Scientist: The starting design is a 91-residue minibinder against a winged helix-turn-helix domain-containing protein from Methylococcaceae.

Target: MVGHLCLDTTQQRILVYEEAFHLTSGEYKVLELLMLQTGKVVTKERIAQRLASDGEGISDNAVEIYIHRLRKRIERYGVMIRTVRGLGYLLVAAHD

Starting design: SSEEEEEEEEERKRLIYELGDAMDDIAEALSGGDEDIIDELIHNFAKGSEKSRKSADKAIEESAELLRSKGFSEEQIEKLVNAMRRVVAAR

Backbone model:
């Protein structure tokens, strides 16, 4: 659990206050990765690999769109996604 | 030049945010039924827009056709298409 978010790996979803948080498959993959690595930088390349099928790349613009949409929707739940310029992103609790 | 690079990056981020907001509007209209369309829109746009001007235009057209096939209004489609074109033009 980070802030008010809870990762449910059994059902492959995120919960907020015991309710399912509505995410696309790609959004879940990104947020799951950030939550599993809470407090550690996850590179843009690592996020792109998580979103891609084998042998296909996903651009930095795609990663940035996912991050923007997620940041807007989770910020109110006691977490934030920080950008580490030139490297990637990390998820932290808002009070850390 | 450092200030110019920061201003260009801020403008690019602003355009990416506008595209993300347009995709939020599409997601709301889906009512949880076919949410993976959003993933497809993002992936098609990102893949096409990095290869060539022609590939970017084709990816935008394919996104519009996908939304038409799902019954979206031309107004909703135009909003997304315009946001995509702005990101492409800023490169």
């Amino acid at each position: 659990m980070v802030g008010h978010l809870c990762l449910d790996t059994t059902q492959q979803r995120i919960l907020v206050y015991e309710e399912a948080f509505h995410l696309t498959s790609g959004e879940y993959k990104v947020l799951e990765l950030l939550m599993l690595q809470t407090g550690k930088v996850v590179t843009k390349e690592r996020i792109a690999q998580r979103l891609a099928s084998d042998g296909e790349g996903i651009s930095d613009n795609a990663v940035e769109i996912y991050i923007h949409r997620l940041r807007k929707r989770i910020e109110r739940y006691g977490v934030m996604i920080r950008t580490v310029r030139g490297l990637g992103y990390l998820l932290v609790a808002a009070h850390d | 030049s450092s200030e110019e690079e920061e201003e260009e990056e801020e403008e690019r981020k602003r355009l990416i945010y506008e595209l993300g907001d347009a995709m939020d509007d599409i997601a709301e209209a889906l009512s949880g039924g076919d949410e993976d369309i959003i993933d497809e829109l993002i992936h098609n746009f990102a893949k096409g827009s990095e290869k060539s001007r022609k590939s970017a235009d084709k990816a935008i057209e394919e996104s519009a056709e996908l939304l038409r096939s799902k019954g979206f209004s031309e107004e909703q489609i135009e909003k997304l298409v315009n946001a995509m074109r702005r990101v492409v033009a800023a490169r």

How does it sit?

Colleague: Structures and outcomes alike are computed, from comparisons of modelled interfaces, and none is measured. The binder's first helix lies along the target helix running from N61 to K72, with I16 and L19 against the target's I65, and R12, D21 and D24 forming salt bridges. On the binder's second helix, I42 rests on the target's A62, I65 and Y66, while D39 hydrogen-bonds to T24, Y66 and the backbone of S25 and G26.

Scientist: What happens with I42->W and A46->S, both in the binder's second helix?

Colleague: A large predicted loss. The mutant has no reliable placement, so its contacts are unknown. Tryptophan may be too bulky for the spot I42 fills, though serine also adds polarity near the target's A62.

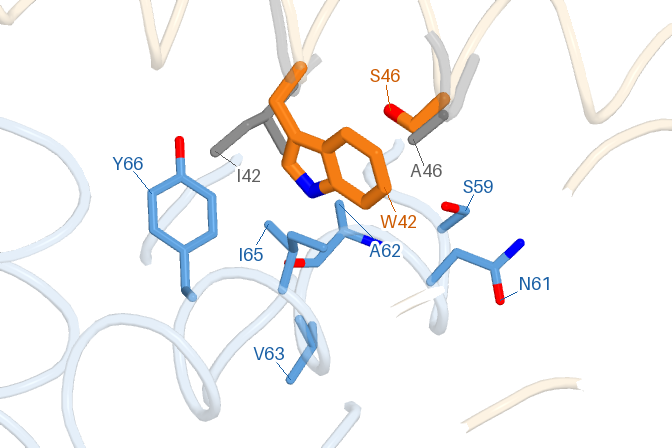
I42->W and A46->S near target A62, I65 and Y66, with old side chains gray, new ones orange and target residues blue. The close-ups each come from a single predicted structure, whose polar contacts are dashed; the text counts only contacts that most of the models share.

Scientist: And L19->W in the first helix, with E50->N in the loop after the second?

Colleague: Predicted binding is about unchanged, so neither is kept. W19 still meets the target's I65, while N50 gives up the hydrogen bond to S59. Other bonds vanish too, but new contacts with the target's N61 and I65 may compensate.

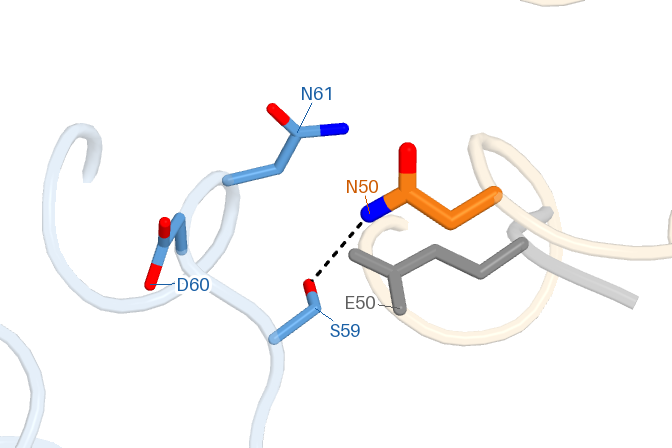
E50->N beside target S59, D60 and N61.

Scientist: What about I16->Y and Y17->Q in the first helix, together with I42->W?

Colleague: This is expected to be a much weaker binder, with no dependable docking. Both isoleucines that touch the target's I65 become large aromatics, and Y17 no longer offers its ring to H68. W42 recurs in a large loss, but never appears alone.

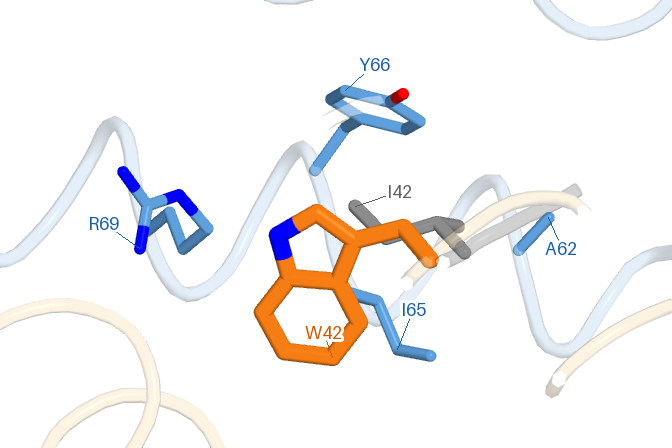
I42->W among target A62, I65, Y66 and R69.

Scientist: Suppose the mutant has D39->E, A46->L and E50->D.

Colleague: That is predicted to impair binding. The longer E39 keeps most of its hydrogen bonds but misses the target's S25 backbone, and the binder's D36 lets go of S25 too. The shorter D50 loses its bond to S59. L46 gains contact with N61 and A62, apparently too little to compensate.

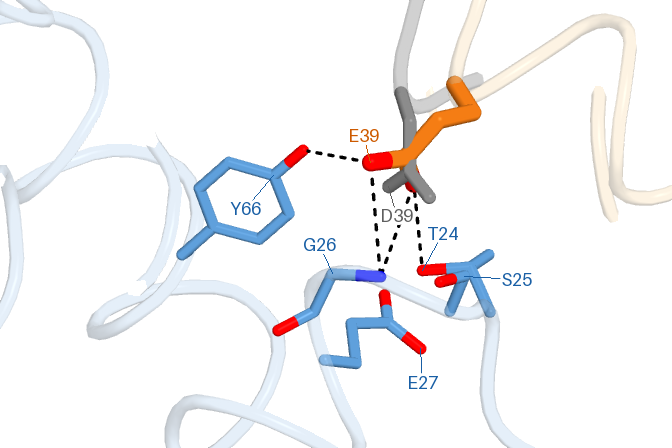
D39->E beside target T24, S25, G26 and Y66.

Scientist: How about removing first-helix charges with R12->L, D21->Q and D24->N?

Colleague: The result is a predicted loss. Salt bridges to the target's E64, R69 and K72 all go. L12 has no lasting partner, Q21 only grazes K72, and N24 manages a hydrogen bond to R69. Charge pairing seems to matter here, though the individual shares are unknown.

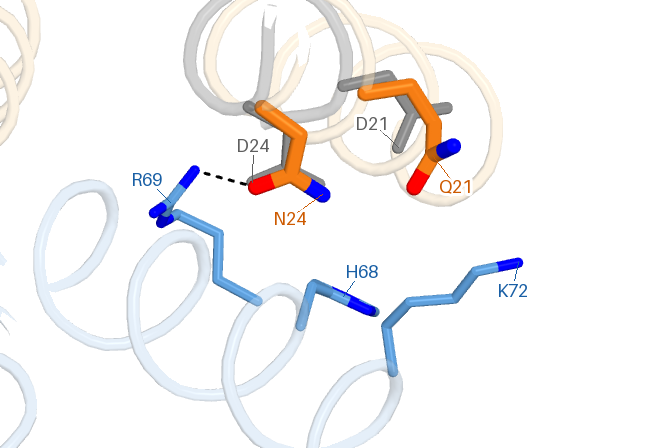
D24->N and D21->Q facing target H68, R69 and K72.

Scientist: And R12->Q, A27->L, I42->K and E50->T?

Colleague: They are predicted to diminish binding sharply, leaving no trustworthy complex. Lysine would put a charge against the largely nonpolar patch that I42 covers, and glutamine cannot replace R12's salt bridge to the target's E64. Either could contribute, as could the other two substitutions.

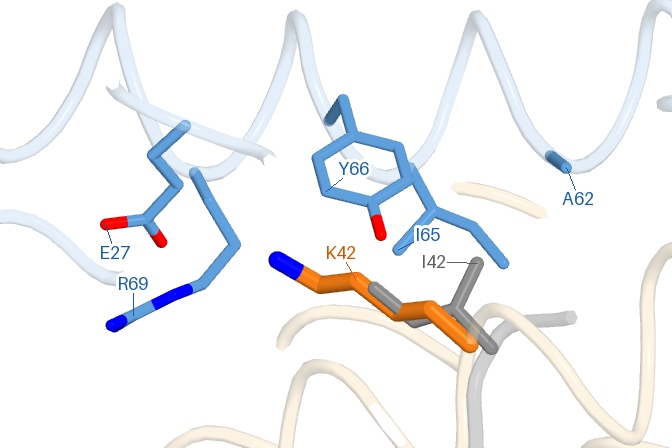
I42->K near target A62, I65, Y66 and R69.

Scientist: What do G20->A in the first helix and A46->F in the second do?

Colleague: They give a predicted gain, and this becomes the working design. Both original residues only skim the target. Now A20 sets its methyl against the target's I65 and H68, and F46 spreads over N61, A62 and I65. The added burial probably outweighs a few contacts lost elsewhere, and alanine also suits a helix better than glycine.

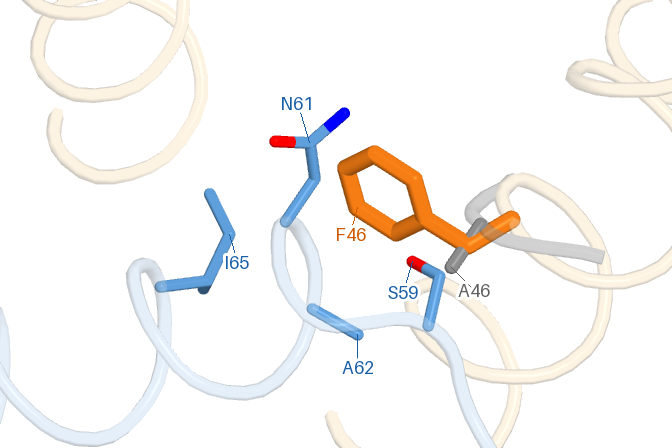
A46->F beside target S59, N61, A62 and I65.

Scientist: On that background, what about M23->L, D36->E and K47->R?

Colleague: The mutant is predicted to improve binding, and all three carry forward. In the binder's loop, R47 adds a salt bridge to the target's E56, which K47 merely touches. That may help, but the contacts explain the result only partly: L23 stays as marginal as methionine, and E36 loses the hydrogen bonds to the target's S25.

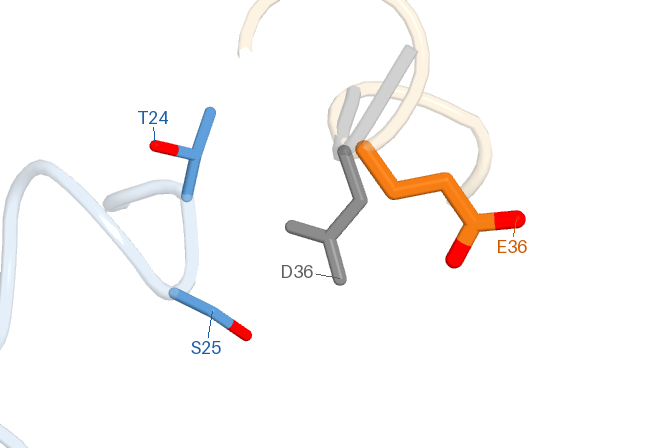
D36->E near target T24 and S25.

Scientist: And Y17->N with S55->R, in the third helix?

Colleague: Expected binding hardly moves, so the working design stands. N17 stays against the target's H68 and adds a hydrogen bond, suggesting that a ring is dispensable there. Neither serine nor arginine at 55 engages the target.

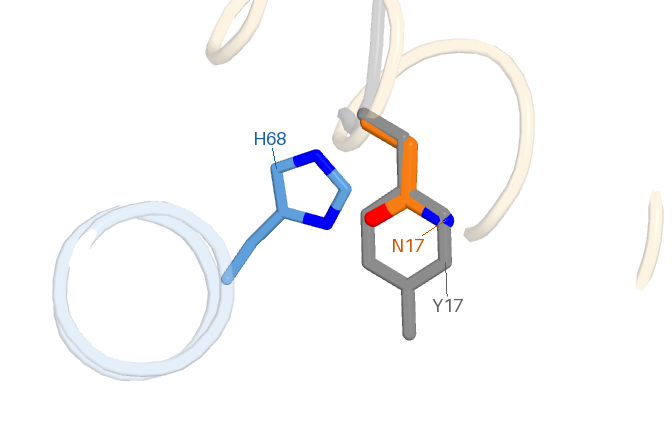
Y17->N next to target H68.

Scientist: How does a mutant with A20->I, D39->T, F46->H and K51->A fare?

Colleague: It shows a large predicted loss and cannot be placed with confidence. Isoleucine may crowd position 20, threonine lacks D39's carboxylate, and histidine is more polar than F46 over the target's I65. The binder's K51 has no regular contact to lose.

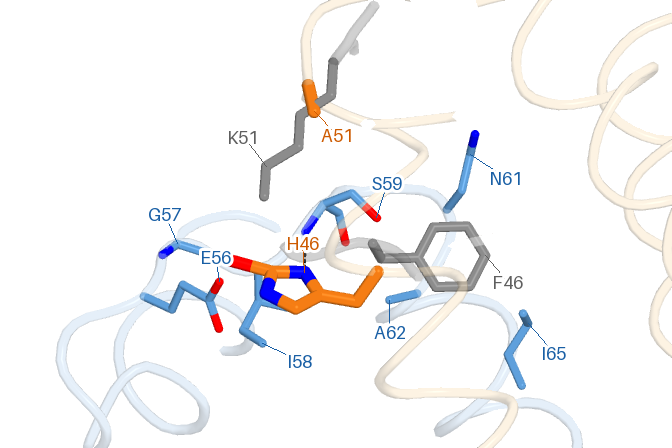
F46->H and K51->A near target E56, S59, N61, A62 and I65.

Scientist: What about A20->L, E35->D, D39->Y and K51->R?

Colleague: Binding is predicted to be greatly impaired. Y39 finds hydrogen bonds to the target's E27 and R69 but abandons aspartate's whole network. D35 bonds to H22, yet sits near the like-charged E27, and R51 remains uninvolved. L20 keeps its partners while the binder's I16, Y17 and L19 lose contacts, perhaps because leucine pushes the helix away.

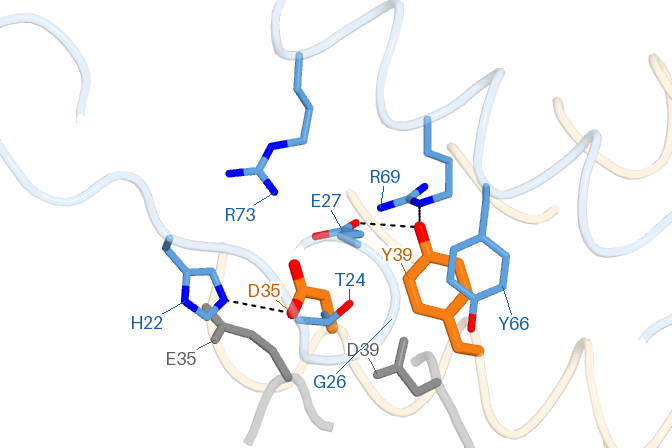
D39->Y and E35->D near target H22, T24, E27, Y66 and R69.

Scientist: And Y17->L with D39->M?

Colleague: A far weaker binder is expected. L17 still touches the target's H68. M39 occupies aspartate's site but makes none of its hydrogen bonds, making it the likelier cause. The target's S25 and G26 begin a helix, where exposed backbone NH groups typically welcome a carboxylate.

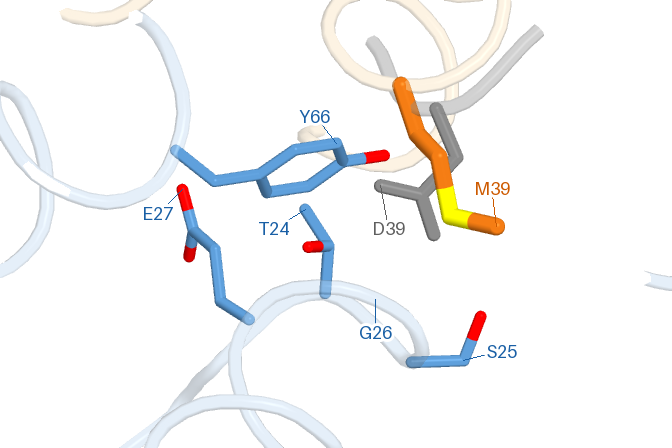
D39->M against target T24, S25, G26 and Y66.

Scientist: What comes of A20->L, L23->M and H43->F?

Colleague: The predicted loss is large, and the contacts say little about why. L20 and F43 keep the same target partners, and M23 rests on I65. The binder's D21 does lose its salt bridge to K72, which could reflect crowding by L20.

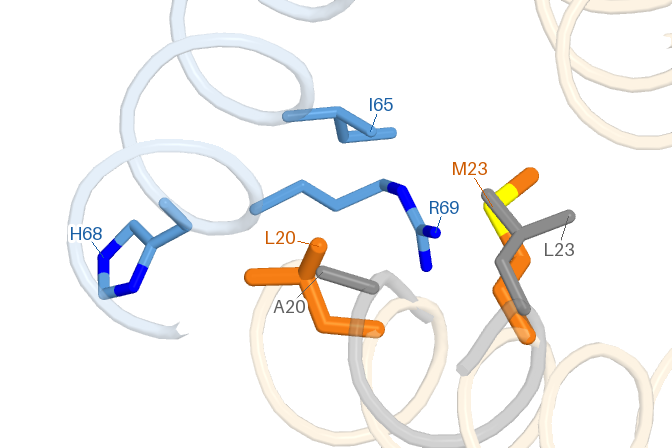
A20->L and L23->M facing target I65, H68 and R69.

Scientist: How about Y17->N and A29->N in the first helix, with L41->I and H43->L in the second?

Colleague: These are predicted to boost binding, and all four enter the working design. N17 again hydrogen-bonds to the target's H68. L43 offers I58 a nonpolar partner, though it loses L51, while N29 and I41 make no persistent target contact. Since N17 also appears in an unchanged mutant, the others may matter, but none is isolated.

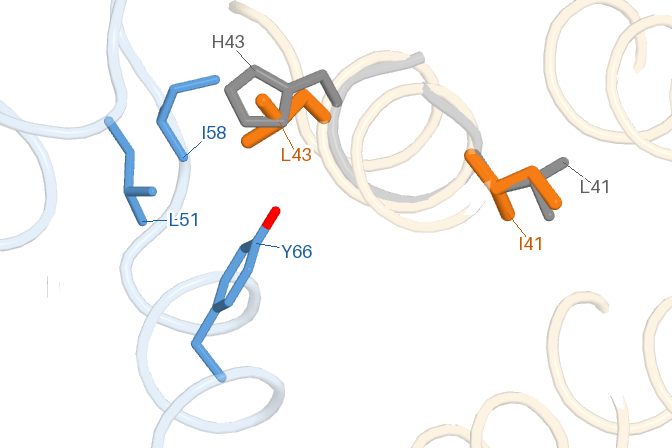
H43->L and L41->I near target L51, I58 and Y66.

Scientist: And E35->L, L43->Y and R47->L?

Colleague: That mutant is expected to be a weaker binder. L35 forfeits the hydrogen bond to the target's H22, L47 only brushes E56, and Y43 keeps I58 without adding a partner. Leucine probably suits these polar edges poorly.

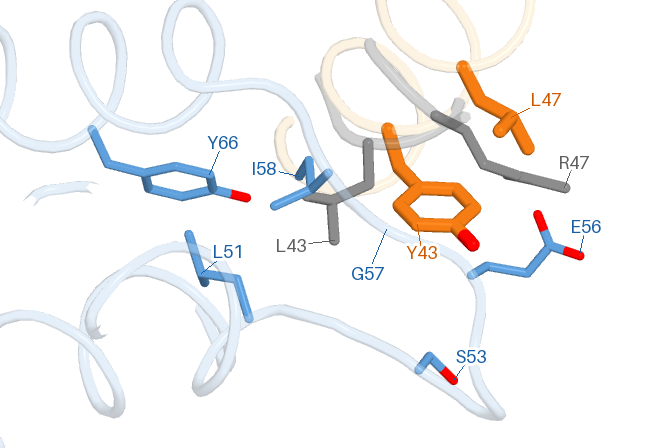
L43->Y and R47->L near target L51, E56, G57 and I58.

Scientist: What about L19->I, D21->Y, I38->V and E50->K?

Colleague: No real change is predicted, and none is retained. Y21 trades its bonds to the target's H68 and K72 for simple contact with H68, and K50 swaps the S59 hydrogen bond for a stretch along G57 to S59. I19 holds I65 and V38 meets R69. The binder's D24 picks up H68 as N17 releases it, so the changes may cancel.

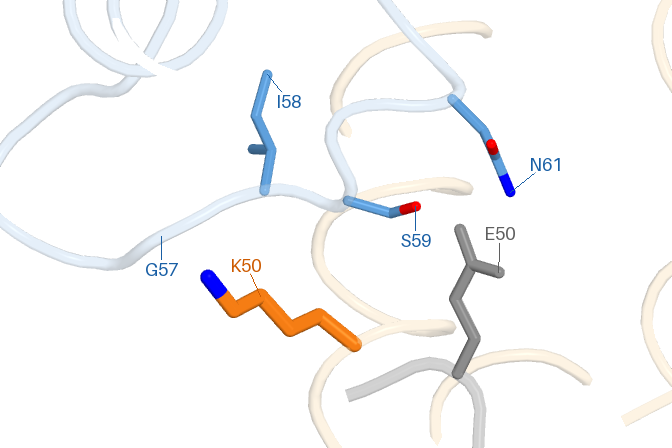
E50->K alongside target G57, I58 and S59.

Scientist: Which design is best overall?

Colleague: The one carrying Y17->N, G20->A, M23->L, A29->N, D36->E, L41->I, H43->L, A46->F and K47->R. It is predicted to bind far better than the start, with a confidently modelled interface. Here E36 does hydrogen-bond to the target's S25, and the binder's F46 and G48 form backbone bonds with S59 and G57.

Final design: SSEEEEEEEEERKRLINELADALDDIAENLSGGDEEIIDEIILNFFRGSEKSRKSADKAIEESAELLRSKGFSEEQIEKLVNAMRRVVAAR

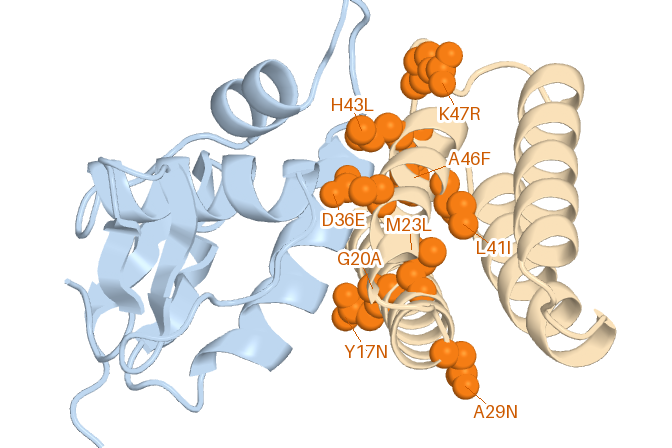
The whole final complex, with the target pale blue, the binder pale orange and side chains that differ from the start as orange spheres.

Scientist: So what does this target want from a binder?

Colleague: The predictions favor a fitted nonpolar core around the target's I65, built from the binder's I16, L19, a small A20, I42 and an aromatic F46, with L43 against I58. They favor aspartate at 39 for the target's T24 to G26 and Y66. At the rim, they favor the binder's R12 opposite E64, acidic residues facing R69 and K72, E35 by H22 and R47 by E56. Binder positions 17, 19, 21 and 50 tolerate some variation. Since substitutions come in groups, the cautions are inferences: avoid anything larger than alanine at 20, bulk or charge at 42, replacing D39, and stripping several rim charges at once.